# Reading a nanobody interface on LAMTOR5

The binder covers a largely hydrophobic surface where a helical stretch of the target lies beside a β-strand. The target is late endosomal/lysosomal adaptor and MAPK and MTOR activator 5 (LAMTOR5) from Parachela, and the binder is a nanobody. Nothing here has been made or measured: all structures and outcomes are computed.

Target sequence: MEAQLEKNIREVMNQPQVTGAMCIDRKGLCLTAKGNADSSAAGFLSEISKFANQIVSSDGDSPVVALEYSKSQILLKGGESVCTVIYKEKQQK

Starting nanobody: QVQLQESGGGLVQAGGSLRLSCAASGRTFSIVASGWFRKAPGKEREFVAAIKEKNNKPYYADSVKGRFAFSRDNAKNTVYLQMNSLKPEDTAVYYCVALAQVDYYSGDPFFILYWGQGTQVTVSS

Folding the sequences together gives this model.
């Protein structure tokens, strides 16, 4: 499991504008982190994912939640076993 | 964009009450849920309460259920958290949050979570 998560995180890190990534288990423990991902925030980000799922989850859909900052964003998507977190630079328009 | 401004924090003795307010501005029509998180010293931020806009259904963390009441004034785009029977354990910075739907990206539902700046609540024994 951890080896596959490491491979998946490496692939995400190759995508445009991605500066960091991490995976968080159901208890809020950081399983792997790359780039500027802040593993000390894993518990907090897990609580956000749970909040969103409780409120807006529907038939088979797992919400993607963004935390927006002036030049960057953090994207969260809860899965069955892990929450995936992606740190990106925002496209300025 | 949605901006959130909290107010109503302060110092209160155990057993007392406070009412927190959160005024929303900007694209408020996109908000699908509003809520409160709190950060106590030495602890992670935690969920406190939320309300779903569509059905006005409140949700509470077990630690506050029966003591806190969430309400909304749609005319003012403002939500309130009435906190009664306060305990020292309720001491924290309370953050207002709003979950807003973005409707143009992918097959997955996409939302933005907006945060207020926080308001301090201190409950003395």
């Amino acid at each position: 499991m951890e080896a596959q998560l490491e491979k998946n995180i490496r692939e995400v890190m190759n995508q445009p504008q991605v500066t960091g990534a991490m995976c968080i288990d159901r208890k809020g423990l950081c399983l792997t982190a790359k780039g500027n991902a802040d593993s000390s925030a894993a518990g907090f980000l897990s609580e956000i994912s749970k909040f969103a799922n409780q409120i807006v989850s529907s038939d088979g859909d797992s919400p993607v939640v963004a935390l927006e900052y002036s030049k960057s964003q953090i994207l969260l998507k809860g899965g069955e076993s892990v929450c995936t977190v992606i740190y990106k630079e925002k496209q300025q328009k | 964009q949605v901006q959130l401004q909290e107010s109503g924090g302060g110092l209160v003795q155990a057993g007392g009450s406070l009412r927190l307010s959160c005024a929303a501005s900007g694209r408020t029509f996109s908000i699908v849920a509003s809520g409160w998180f709190r950060k106590a010293p030495g602890k992670e931020r935690e969920f406190v309460a939320a309300i779903k806009e569509k059905n006005n259904k409140p949700y509470y963390a077990d630690s506050v259920k029966g003591r806190f009441a969430f309400s909304r004034d749609n005319a003012k785009n403002t939500v309130y958290l009435q906190m009664n029977s306060l305990k020292p354990e309720d001491t924290a910075v309370y953050y207002c949050v709003a979950l807003a739907q973005v409707d143009y990206y992918s097959g997955d539902p996409f939302f933005i979570l907006y945060w207020g700046q926080g308001t301090q609540v201190t409950v003395s024994s």

Numbering is sequential along each chain. Every mutant is made from, and compared with, the working design, the best so far.

## Mutant 1

Problem: Does phenylalanine in place of the binder's Leu113, in CDR3, improve predicted binding?

Solution: Yes, and this becomes the working design. Leucine packs on target Ile48. Phenylalanine keeps that contact and the backbone hydrogen bond with target Ala66, and also reaches target Phe51 and Leu67. The ring probably fills the hydrophobic space between helix and strand better.

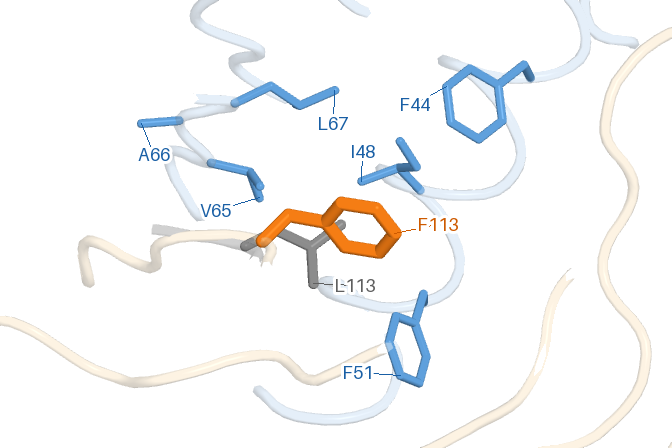
Phenylalanine (orange) in place of Leu113 (gray), with target Ile48, Phe51, Ala66 and Leu67 (blue). These views use one predicted model apiece and draw its polar contacts as dashes; the description keeps to bonds found in a majority of the models.

## Mutant 2

Problem: Does threonine in place of the binder's Phe113 leave predicted binding intact?

Solution: No, it impairs it severely. Threonine adds a hydrogen bond to the backbone of target Ala66 but gives up packing on target Ile48, Phe51 and Leu67. A small polar side chain apparently cannot make up for the buried ring.

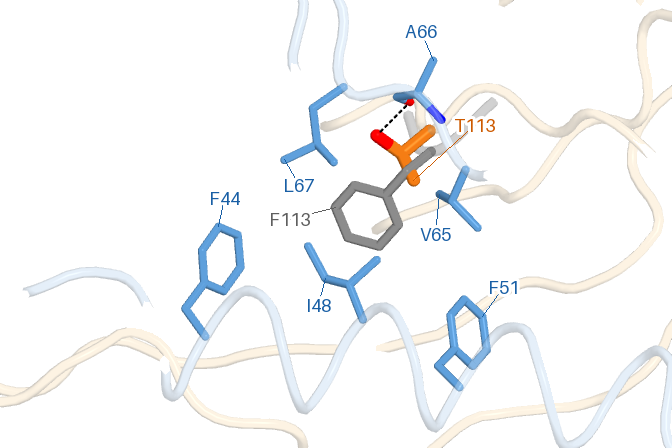
Threonine in place of Phe113, with target Ile48, Phe51, Ala66 and Leu67.

## Mutant 3

Problem: Are phenylalanine in place of the binder's Val32, aspartate in place of Ser34 and tryptophan in place of Phe111 tolerated without loss of predicted affinity?

Solution: No, much is lost, and no reliable complex emerges. In the working design, Val32 of CDR1 touches target Ile55, Ser34 grazes target Phe51, and Phe111 of CDR3 nestles against target Ile55, Val56, Pro63 and Val65. Extra bulk or charge could each disrupt this hydrophobic region.

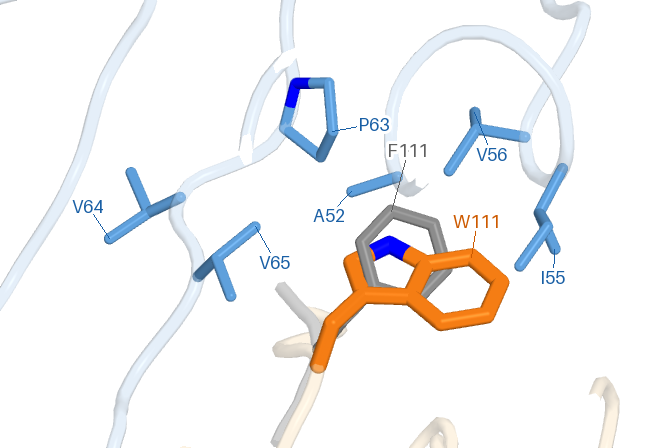
Tryptophan in place of Phe111, with target Ile55, Val56, Pro63 and Val65.

## Mutant 4

Problem: Estimate whether tryptophan in place of the binder's Phe113 improves, impairs or maintains binding.

Solution: It likely impairs binding greatly. Tryptophan keeps the old contacts, adds target Ala52 and Val65, and hydrogen-bonds to the backbone of target Ile48. However, binder Val32 and Ala33 lose their packing on target Ile55 and Phe51, respectively. The larger ring may displace its neighbours, though the contacts alone hardly explain so large a drop.

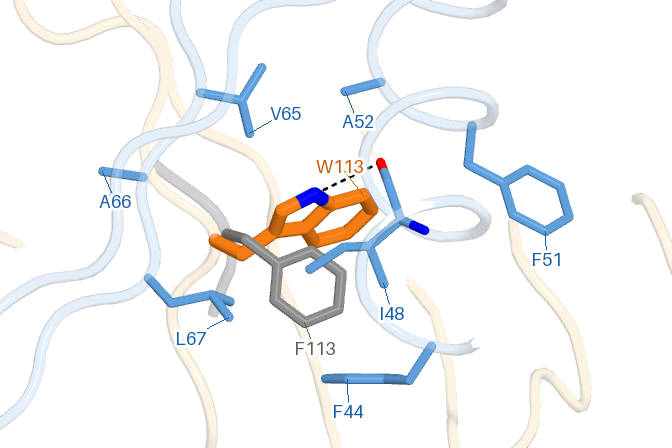
Tryptophan in place of Phe113, with target Ile48, Phe51, Ala52, Val65 and Leu67.

## Mutant 5

Problem: Would you expect methionine in place of the binder's Phe110 to loosen its hold?

Solution: No, the predicted hold is about the same, and Phe110 stays. This CDR3 ring lies on target Val64, Ala66 and Leu75, while methionine keeps only Val64. New packing of binder framework residues Phe37 and Phe47 on target Phe51 may compensate.

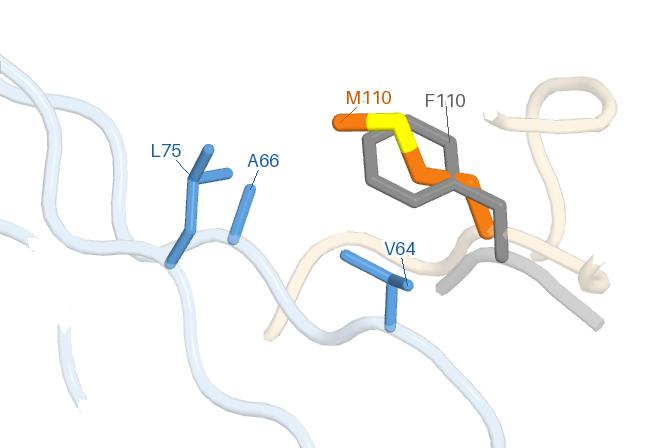
Methionine in place of Phe110, with target Val64, Ala66 and Leu75.

## Mutant 6

Problem: Do tyrosine in place of the binder's Val97 and isoleucine in place of Phe113 improve predicted binding?

Solution: No, they make it far worse. Both original residues pack on target Phe51. Tyrosine only brushes it, and isoleucine loses it while keeping target Ile48 and Leu67. Poorer coverage of Phe51 is a plausible cause, but the substitutions cannot be separated.

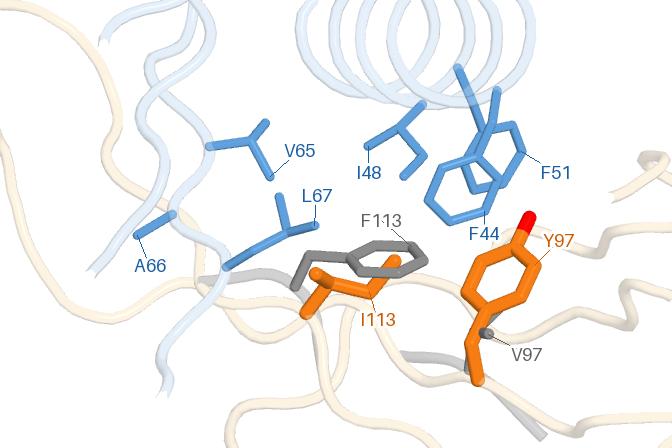
Tyrosine in place of Val97 and isoleucine in place of Phe113, with target Ile48, Phe51 and Leu67.

## Mutant 7

Problem: Do isoleucine in place of the binder's Leu99, valine in place of Phe110 and isoleucine in place of Phe113 leave predicted binding intact?

Solution: No, they impair it badly, leaving no dependable pose. Leu99 of CDR3 normally rests on target Phe51 and Ala52, and both phenylalanines reach the strand. The replacements are hydrophobic but branch near the backbone, so shape may be the difficulty.

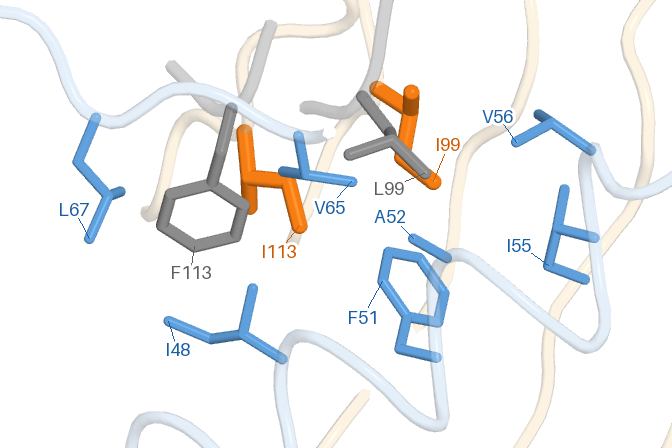
Isoleucine in place of Leu99 and of Phe113, with target Ile48, Phe51, Ala52 and Leu67.

## Mutant 8

Problem: Is arginine in place of the binder's Phe111 tolerated without loss of predicted affinity?

Solution: No, it falls sharply, and the binder cannot be placed with confidence. Phe111 sits among target Ile55, Val56, Pro63 and Val65, and its backbone pairs with target Val64 and Ala66. Burying a charge there is probably costly and may unsettle that pairing.

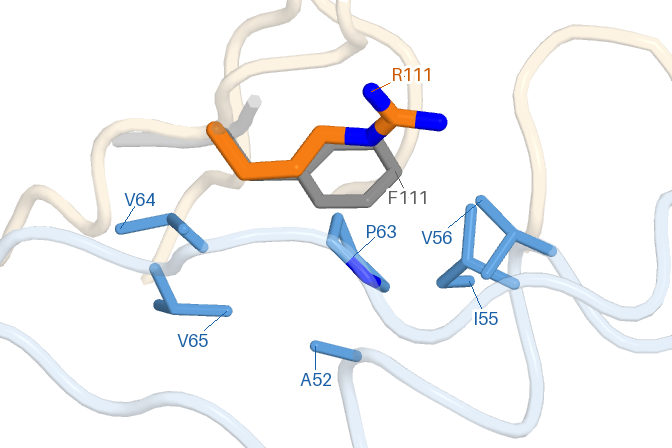
Arginine in place of Phe111, with target Ile55, Val56, Pro63 and Val65.

## Mutant 9

Problem: Estimate whether glycine in place of the binder's Phe110, aspartate in place of Phe111 and phenylalanine in place of Ile112 together improve, impair or maintain binding.

Solution: They likely impair it severely, and no convincing pose remains. This CDR3 segment runs along target Val64 to Ala66. Glycine removes a packing ring and adds flexibility, while aspartate brings charge to a hydrophobic site. Any of the substitutions could contribute.

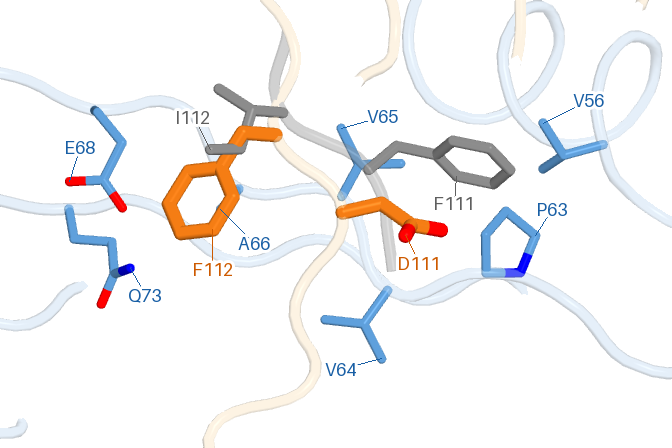
Aspartate in place of Phe111 and phenylalanine in place of Ile112, with target Val56, Pro63, Val65, Ala66 and Glu68.

## Mutant 10

Problem: Would you expect glutamate in place of the binder's Leu99 and tryptophan in place of Ile112 to loosen its hold?

Solution: Yes, the predicted hold loosens greatly, with no trustworthy complex. Glutamate seems ill suited to leucine's nonpolar partners, target Phe51 and Ala52. Ile112 only skims target Ala66 and Glu68, but tryptophan's bulk could also interfere.

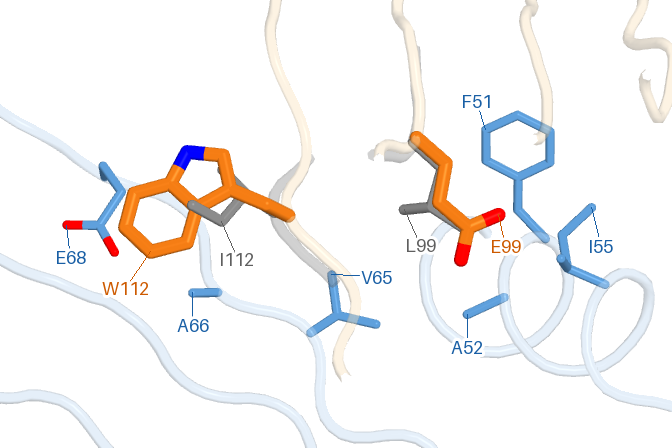
Glutamate in place of Leu99 and tryptophan in place of Ile112, overlaid on the earlier pose, with target Phe51, Ala52, Ala66 and Glu68.

## Mutant 11

Problem: Do glycine in place of the binder's Asp103, leucine in place of Phe110 and threonine in place of Ile112 improve predicted binding?

Solution: No, they make it worse. Position 103 has no lasting target contact either way, and threonine gains a hydrogen bond to the backbone of target Ala66. Leucine loses target Ala66 and Leu75, but so does methionine in mutant 5, so that loss alone is a poor explanation.

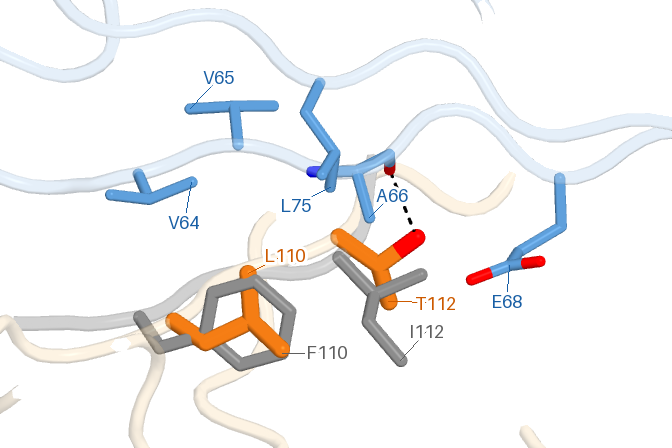
Leucine in place of Phe110 and threonine in place of Ile112, with target Val64, Ala66, Glu68 and Leu75.

## Mutant 12

Problem: Do proline in place of the binder's Ala33, arginine in place of Tyr59 and glutamate in place of Phe113 leave predicted binding intact?

Solution: No, they impair it greatly, and the binder shifts. Proline trades target Phe51 and Ile55 for Val56, and arginine swaps packing on target Gln54 for hydrogen bonds to the helix backbone. Glutamate touches only target Val65 and loses the backbone pairing with Ala66. Its charge is a plausible, unisolated cause.

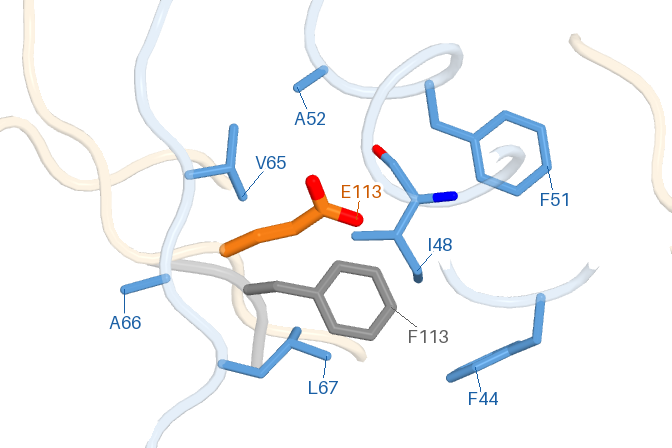
Glutamate in place of Phe113, with target Ile48, Phe51, Val65, Ala66 and Leu67.

## Mutant 13

Problem: Are methionine in place of the binder's Lys52 and isoleucine in place of Phe113 tolerated without loss of predicted affinity?

Solution: No, the loss is large. Methionine, in CDR2, keeps target Ile55 but loses lysine's packing and hydrogen bond with target Gln54. Isoleucine retains phenylalanine's partners, yet binder Trp115 leaves target Leu67 and Tyr69. Either substitution could be responsible.

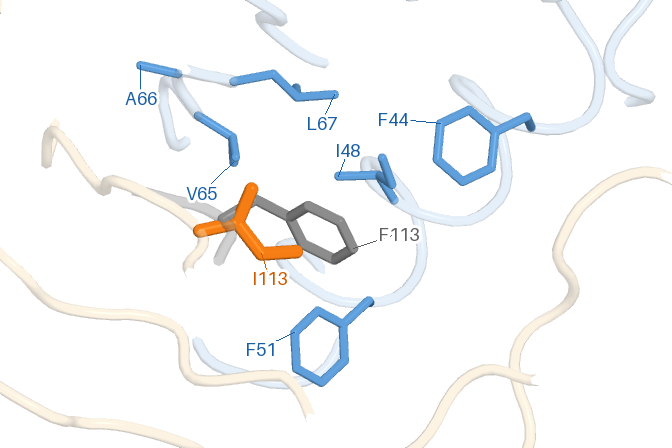
Isoleucine in place of Phe113, with target Ile48, Phe51, Val65 and Leu67.

## Mutant 14

Problem: Estimate whether isoleucine in place of the binder's Thr28 and tryptophan in place of Tyr59 improve, impair or maintain binding.

Solution: They likely improve it, and both enter the working design. Position 28 in CDR1 makes no steady target contact. In CDR2, tryptophan gives up tyrosine's hydrogen bond to target Gln54 but still packs there and extends to target Phe51. Broader helix coverage may help, though neither substitution is tried alone.

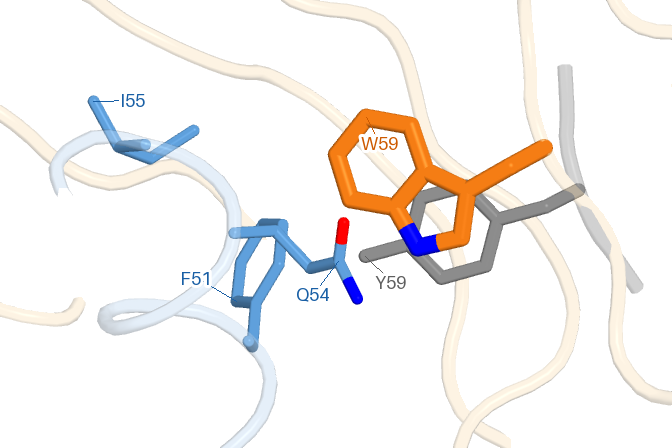
Tryptophan in place of Tyr59, with target Phe51, Gln54 and Ile55.

## Mutant 15

Problem: Would you expect threonine in place of the binder's Ile112 to loosen its hold?

Solution: No, the predicted hold is essentially unchanged, and Ile112 stays. Isoleucine here packs on target Glu68, while threonine just grazes Glu68 and Ala66. That packing seems to contribute little.

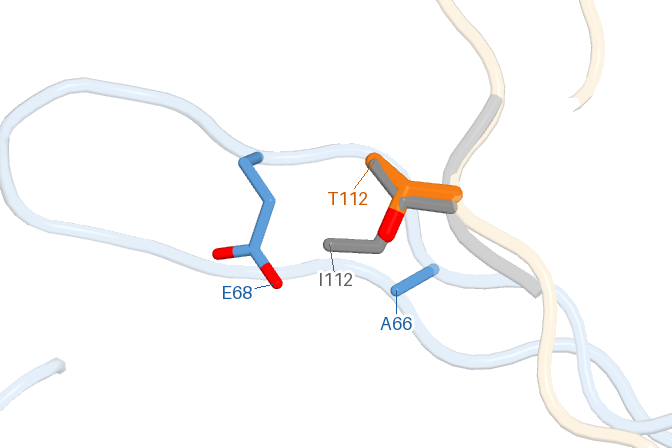
Threonine in place of Ile112, with target Ala66 and Glu68.

## Mutant 16

Problem: Do glycine in place of the binder's Ala33, serine in place of Asp108 and arginine in place of Pro109 improve predicted binding?

Solution: Yes, and all are kept. Serine gives up a salt bridge with target Lys77 but removes a negative charge near target Asp61. Arginine trades packing on target Val56 and Asp61 for a hydrogen bond to Val56's backbone, retaining the pairing with target Val64. Glycine has little target contact, while binder Leu99 moves from target Phe51 toward Ile55, Val56 and Val65. Reduced repulsion and repacking may both help; no single substitution can be credited.

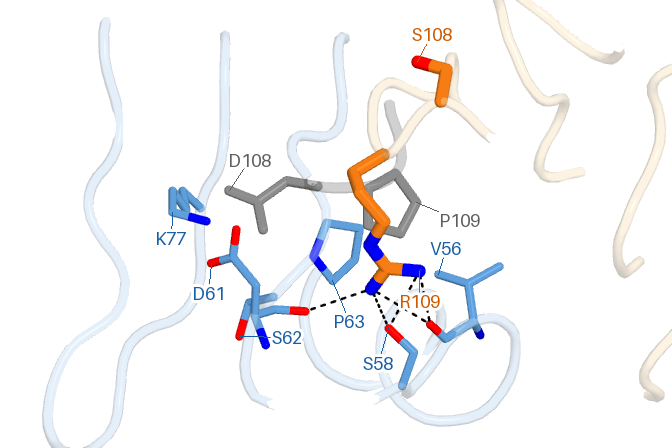
Serine in place of Asp108 and arginine in place of Pro109, with target Val56, Asp61 and Lys77.

## The final design

Mutant 16 is the overall best, with a confidently modelled interface and far better predicted binding than the start. It carries the substitutions from mutants 1, 14 and 16.

Final nanobody: QVQLQESGGGLVQAGGSLRLSCAASGRIFSIVGSGWFRKAPGKEREFVAAIKEKNNKPWYADSVKGRFAFSRDNAKNTVYLQMNSLKPEDTAVYYCVALAQVDYYSGSRFFIFYWGQGTQVTVSS

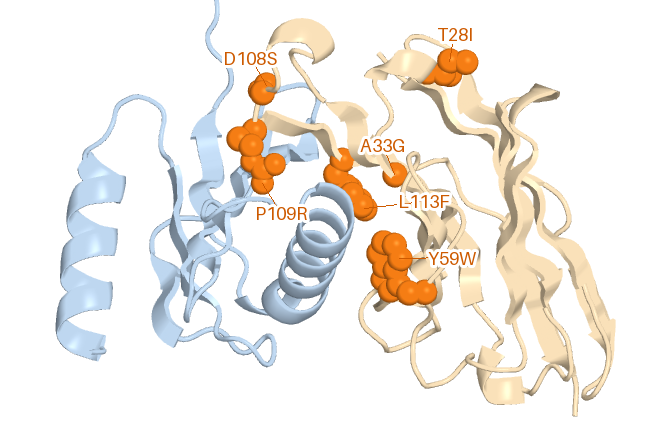
The final complex, with the target pale blue, the binder pale orange and side chains that differ from the start as orange spheres.

## What this target wants

The predictions favor a CDR3 whose backbone pairs with target Val64 and Ala66 through binder positions 109, 111 and 113. Phenylalanine is the best residue tried at 113, against target Ile48, Phe51 and Leu67, and is favored at 111, against target Val56 and Pro63. Binder position 110 accepts phenylalanine or methionine, and 112 isoleucine or threonine.

Over the target's helical face, the favored design places hydrophobic binder residues Phe37, Phe47, Val97 and Leu99, with Trp59 beside target Gln54 and Ile55. Near target Asp61, it has a neutral residue at binder position 108 and a positive one at 109, tried only together with Gly33.

The predictions argue against threonine or tryptophan at binder position 113 and arginine at 111. Less certainly, since the evidence comes from combined substitutions, they also disfavor isoleucine at 113 and acidic side chains at 99, 111 or 113.